Designing a nanobody against a helix-turn-helix regulator

The target is a helix-turn-helix transcriptional regulator from Alphaproteobacteria. The site is mostly helical, with a small hydrophobic patch beside a stretch of charged residues.

Target sequence: MESGYCSDNLQSAVPVFAALGDPVRLSIVARLSENGPLPTVQLTDGTGGITRQGINRHLRVLEDAGLVESARVGRVRQWQLRAQQIAIIREHLDRLSAVWDARIEGLRAFVEDGDER

Starting nanobody: QVQLVESVGGLVQPGDSLRLSCAASGPTFIITAMAWFRQVPGKEREFVSHINYAGKTKYADSVEGRFTISRDSAKRTVYLQMNTLAPEDTAAYYCAARDVYAAGPDDELDSYSWGQGTLVTVSS

The two are predicted to dock like this:
Amino acid sequence: MESGYCSDNLQSAVPVFAALGDPVRLSIVARLSENGPLPTVQLTDGTGGITRQGINRHLRVLEDAGLVESARVGRVRQWQLRAQQIAIIREHLDRLSAVWDARIEGLRAFVEDGDER
Amino acid sequence: QVQLVESVGGLVQPGDSLRLSCAASGPTFIITAMAWFRQVPGKEREFVSHINYAGKTKYADSVEGRFTISRDSAKRTVYLQMNTLAPEDTAAYYCAARDVYAAGPDDELDSYSWGQGTLVTVSS
């Protein structure tokens, strides 16, 4: 039997949401959204107390999840968001919101019709 | 925790093709990337191919154009299609997986979970 929309769709998003579940990684994503592509050193500068090696680990987690990608420009590795992967996250959140909105609308309609005899 | 089980490899002739598969199982469900490595006895384990959660692939220079990595839609099985095999491709091939909590620099072997390995022999 197919259980498609409810179970399999949500489970396919878990690794991507887990990759975003960190303050440093959310900061990297936000900065790349605003001003990408950016080199690793510039991402490091915005995060006090974290080494370049620490930023590289966060970038690996994001890259493994498909949220960022890199390319060399000369001797410098540049990072940018993968907009398609971000759009997938937005789609999942929109679906959850739509299910909730439909339940609230049904409840509102029921309450308004509850005066009928 | 994650367990990785490779398909049986084999003995093939130069120029032949072979397809390996590797299935992940266990309690962890946050696997993001999967990869293949290989090892010739007496040498260090070397990178072959990697696929991330979005399907982006990387290849070692020595196999690019001949090998293709892919994964199934459930993202728990990874495949390696090996074409135009040559004697220098003879090695134990290892499936590897990395989850969102793995830490380490690029190419660090200790960030992966590993399969048991499967032998591919290309006779001369």

Every structure and binding effect described here is a computational prediction, not a measurement. Numbering is sequential along each chain and follows no antibody scheme.

At the start, the binder's Thr32 and Ala33 (CDR1), Asn52 and Tyr53 (CDR2), and Arg98 (CDR3) gather around target Asp64. Binder Tyr53 and Val100 cover the hydrophobic patch, formed by target Pro15, Val16, Ala18, Ala19 and Ala65. Each round mutates the best design so far and is compared with it.

Round 1. What does Y53L + S111T do?

Prediction: The pair is strongly disfavored by the calculation. At binder position 53, leucine still touches target Pro15 and Ala65 but loses tyrosine's contact with Val16 and hydrogen bond to the Ser12 backbone. Binder Lys58 also loses its salt bridge to target Glu63. Position 111 makes no steady contact either way, so leucine's shorter reach is a plausible, unproven cause.

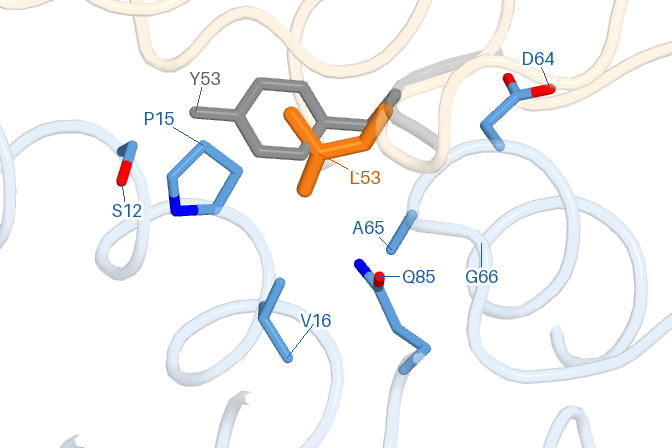
Y53L near target Ser12, Pro15 and Val16, with the old side chain gray, the new one orange and target residues blue. Dashes in these pictures mark polar contacts in a single prediction; only those that persist from model to model count as bonds in the text.

Round 2. How does I31F + N52S + D106Y fare?

Prediction: It underperforms badly in silico, with no reliable placement on the target. Binder Asn52 had hydrogen-bonded to the backbone of target Glu63 and rested against Asp64. Serine may be too short for that, or the new aromatic rings may crowd positions that only grazed the target.

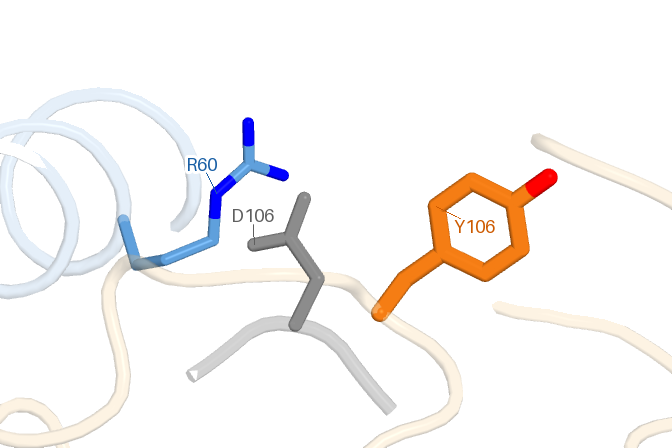
D106Y beside target Arg60.

Round 3. What about A54Q + K56R + G104R?

Prediction: The set is predicted to be very harmful, and no dependable complex emerges. All three residues grow. Binder Lys56 had paired with target Glu69, and arginine preserves its charge, so added bulk at Ala54 or Gly104, both already skimming the target, seems the likelier trouble.

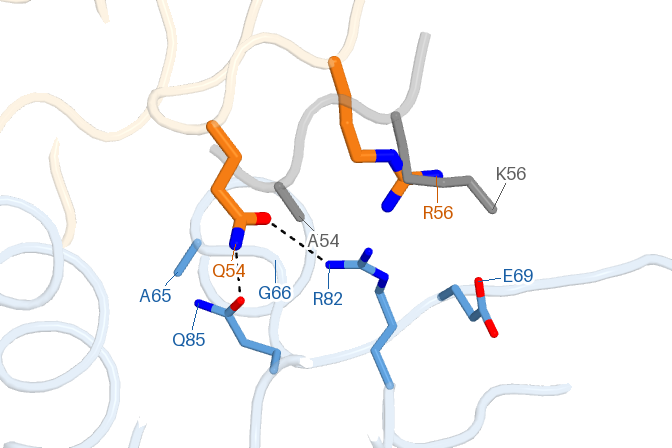
A54Q and K56R near target Ala65, Glu69 and Arg82.

Round 4. What follows from N52Y + R98K + A103Q?

Prediction: The calculation heavily disfavors it and cannot settle on a binding mode. Two binder partners of target Asp64, Asn52 and Arg98, change together. Tyrosine may not fit asparagine's space, and lysine, though positive, offers different hydrogen-bond geometry from arginine.

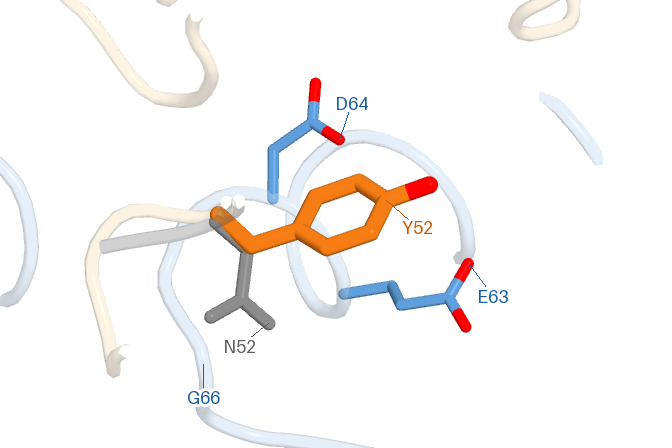
N52Y beside target Glu63, Asp64 and Gly66.

Round 5. How does I30S + A33L + P105G compare?

Prediction: It outperforms the start in silico and becomes the best design so far. Binder Leu33 keeps alanine's contact with target Asp64, while CDR3 engages more fully. Its Gly105 and Ala103 gain backbone hydrogen bonds to target Arg60, Ala103 meets target Val61, and Tyr101 meets target Ala18, although binder Lys58 loses its salt bridge. Removing the rigid proline may let the loop settle, but no mutation is tested alone.

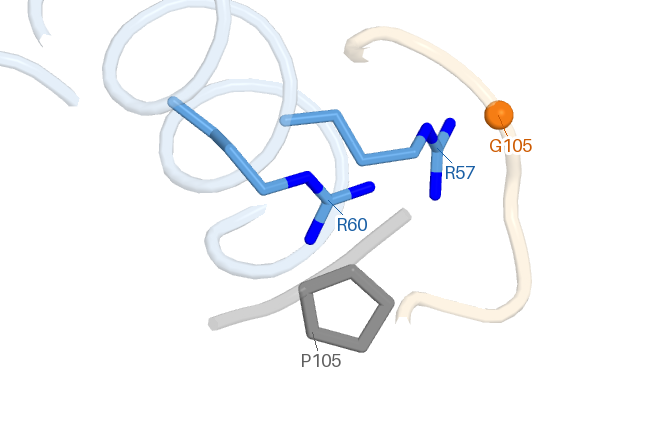
P105G near target Arg57 and Arg60.

Round 6. What happens with Y53V + G104Y?

Prediction: The pair underperforms by a wide margin in silico. Binder Tyr104 gains contacts with target Arg57, Arg60, Val61 and Asp64, but Val53 loses target Ser12 and Val16. Binder Arg98, Tyr101 and Ala103 also give up contacts, suggesting that the new ring displaces its neighbors.

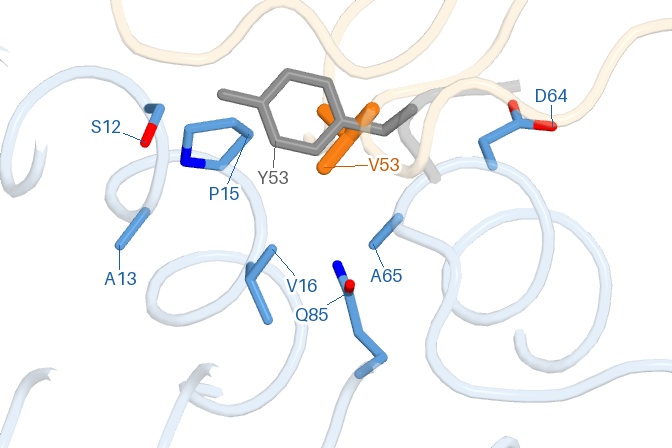
Y53V near target Ser12, Pro15 and Val16.

Round 7. What is the effect of K56V + D106E?

Prediction: It is predicted to be helpful, and both mutations are carried forward. Binder Val56 drops lysine's salt bridge to target Glu69 but stays against Arg82, while binder Glu106 touches target Arg57 without aspartate's salt bridge. These contacts do not explain the gain, though removing a positive charge beside target Arg82 may help.

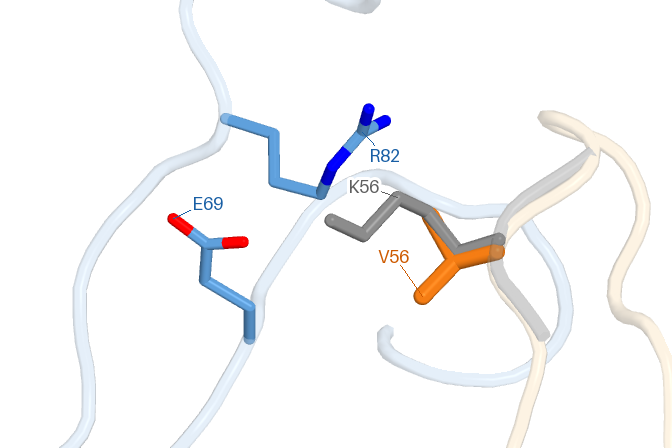
K56V beside target Glu69 and Arg82.

Round 8. Where does Y53L + D99S + A102Q lead?

Prediction: The set is predicted to be harmless but brings no gain and is not kept. Binder Leu53 again loses target Ser12 and Val16, and positions 99 and 102 make no lasting contact. The contacts leave the contrast with round 1 unexplained; the cost of leucine may depend on the rest of the binder.

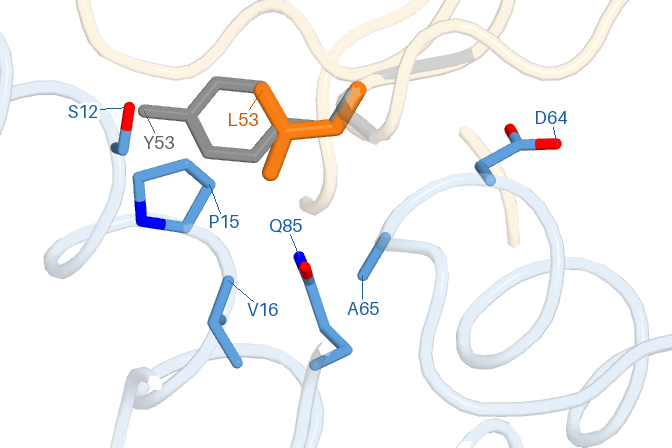
Y53L near target Ser12, Val16 and Ala65.

Round 9. How does Y53Q + V100M do?

Prediction: It is sharply disfavored by the calculation. Binder Gln53 keeps the hydrogen bond to target Ser12 but loses Val16. Binder Met100 lies against target Val14 and Pro15, whereas valine covered Ala18 and Ala19, and binder Tyr101 also leaves Ala18. A poorer fit to the hydrophobic patch may be responsible.

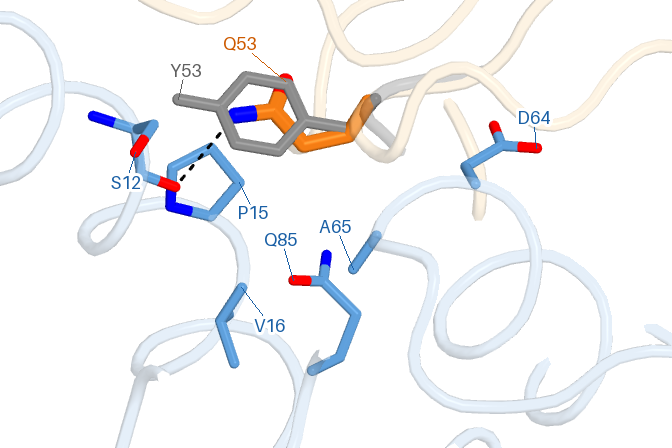
Y53Q near target Ser12, Pro15 and Val16.

Round 10. What comes of S30V + Y53K + V56I?

Prediction: It underperforms severely in silico, and its position on the target is uncertain. The mutations at binder positions 30 and 56 add modest bulk. Lys53 puts a charge where an aromatic ring covered nonpolar target residues, which is probably the harsher change.

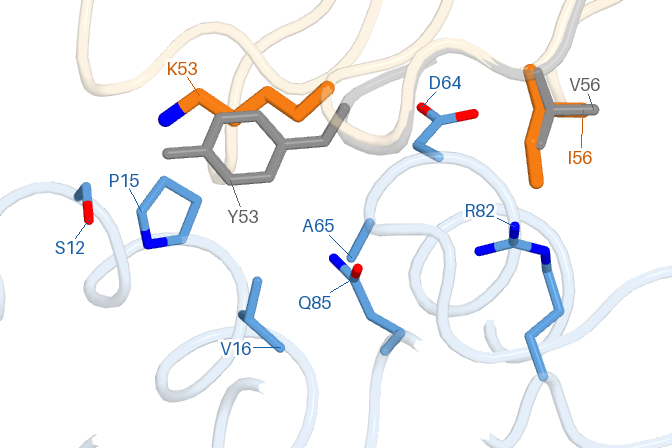
Y53K and V56I near target Pro15, Val16 and Arg82.

Round 11. And L33I + R98E + Y101D?

Prediction: This set is predicted to be highly harmful, leaving no trustworthy complex. Binder Arg98 had formed a salt bridge with target Asp64, which glutamate would be expected to repel. Binder Asp101 also replaces a ring that rested on target Ala18 with another negative charge.

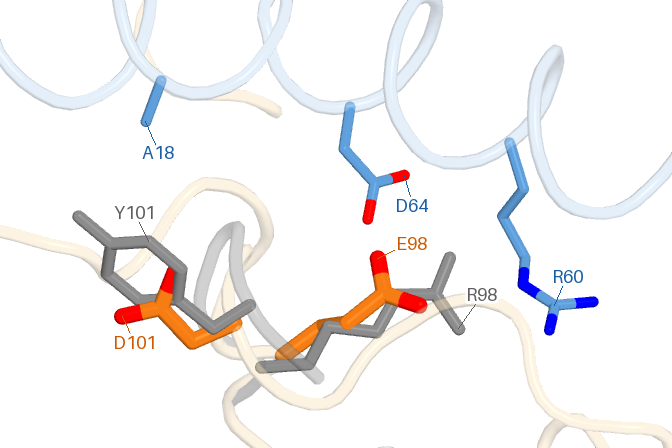
Y101D and R98E near target Ala18, Arg60 and Asp64.

Round 12. What does Y53F + R98N + G104Q change?

Prediction: The calculation strongly disfavors it. Binder Phe53 keeps the hydrophobic contacts but, lacking a hydroxyl, loses the bond to target Ser12. Binder Asn98 offers target Asp64 a hydrogen bond in place of a salt bridge. With Gln104, CDR3 loses its backbone hydrogen bonds to target Arg57 and Arg60. Any of these losses could matter.

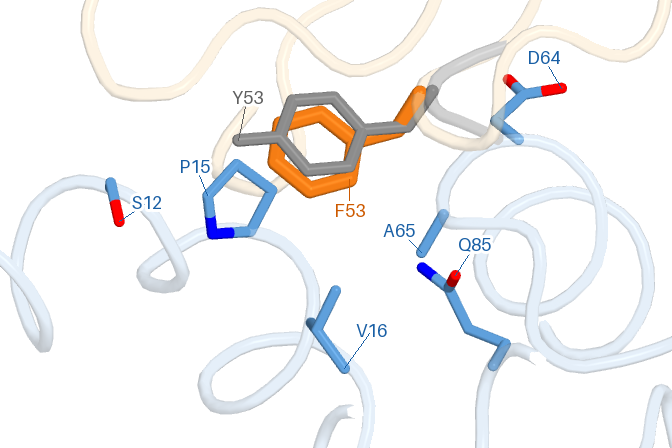
Y53F near target Ser12, Pro15 and Val16.

Round 13. How does F29D + D99S + S111T fare?

Prediction: It is favored by the calculation and becomes the best design so far. Binder Asp29 brushes target Pro15, as phenylalanine did, and now Gln11 too. Binder Thr111 grazes target Arg60, and Ser99 has no steady partner. Such faint contacts do not account for the improvement.

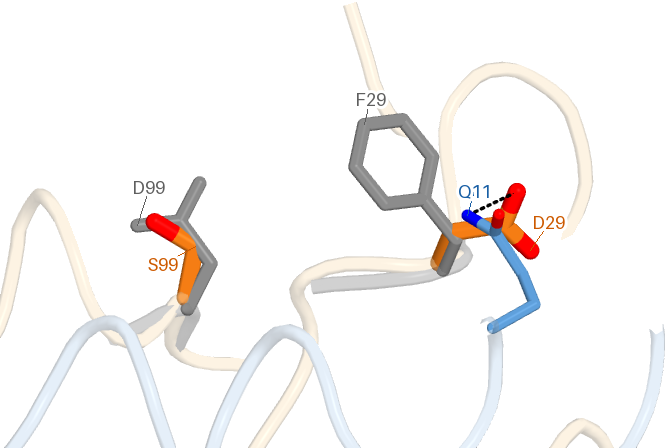
F29D and D99S, with target Gln11.

Round 14. What results from L33A + G104H + G105R?

Prediction: It underperforms in silico. All three binder positions keep their contacts with target Asp64, Arg57 and Arg60, and binder Lys58 regains its salt bridge, so the contacts offer no explanation. A smaller residue 33, a stiffer loop or a positive charge near the target's arginines might contribute.

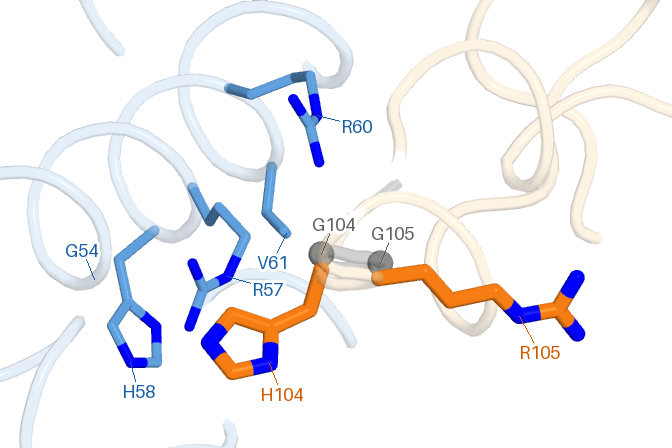
G104H and G105R near target Arg57, Arg60 and Val61.

Round 15. What about L33T + R98T?

Prediction: The pair is predicted to be very harmful, with no convincing binding mode. Binder Leu33 and Arg98 both contacted target Asp64. Short, neutral threonine cannot replace arginine's salt bridge, a likely reason for the decline.

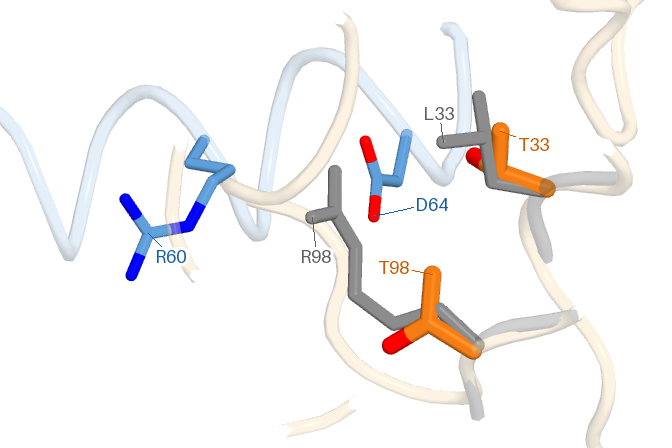
R98T and L33T beside target Arg60 and Asp64.

Round 16. What happens with Y53N + V100P?

Prediction: It is heavily disfavored by the calculation, which finds no reliable placement. Binder Tyr53 and Val100 had covered the hydrophobic patch together. Asparagine is smaller and more polar than tyrosine, and proline may distort CDR3.

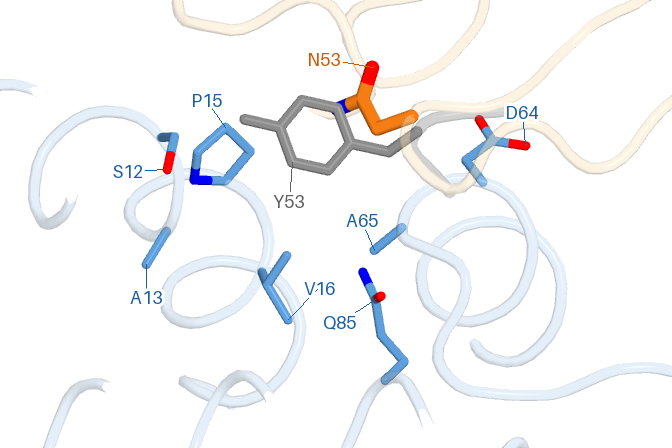
Y53N near target Ser12, Pro15 and Val16.

The best design overall comes from round 13 and carries F29D + I30S + A33L + K56V + D99S + P105G + D106E + S111T. It far outperforms the start in silico, with a confidently modelled interface.

Final nanobody: QVQLVESVGGLVQPGDSLRLSCAASGPTDSITLMAWFRQVPGKEREFVSHINYAGVTKYADSVEGRFTISRDSAKRTVYLQMNTLAPEDTAAYYCAARSVYAAGGEDELDTYSWGQGTLVTVSS

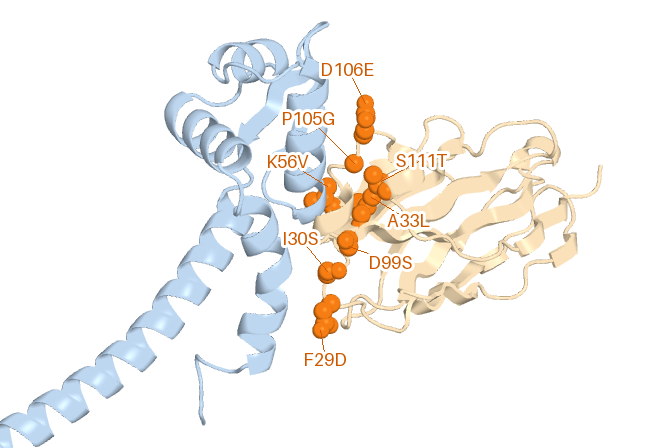
The final complex, with the target pale blue, the binder pale orange and side chains that differ from the start as orange spheres.

What does this target want from a binder? The predictions favor surrounding target Asp64 with binder Thr32, Leu33, Asn52 and a salt-bridging Arg98. On the hydrophobic patch, they favor compact Val100, aromatic Tyr101, and Tyr53, which combines ring packing with a hydrogen bond to target Ser12. They also favor small residues at binder positions 103 to 105, whose backbone bonds to target Arg57 and Arg60, and a neutral Val56 against target Arg82.

The predictions disfavor designs that replace binder Asn52, Arg98 or Val100, or enlarge Gly104. The same holds for replacing Tyr53, except for leucine in one setting. Salt bridges from binder positions 56, 58 and 106 appear dispensable. Because the mutations come in groups, each of these preferences remains an inference.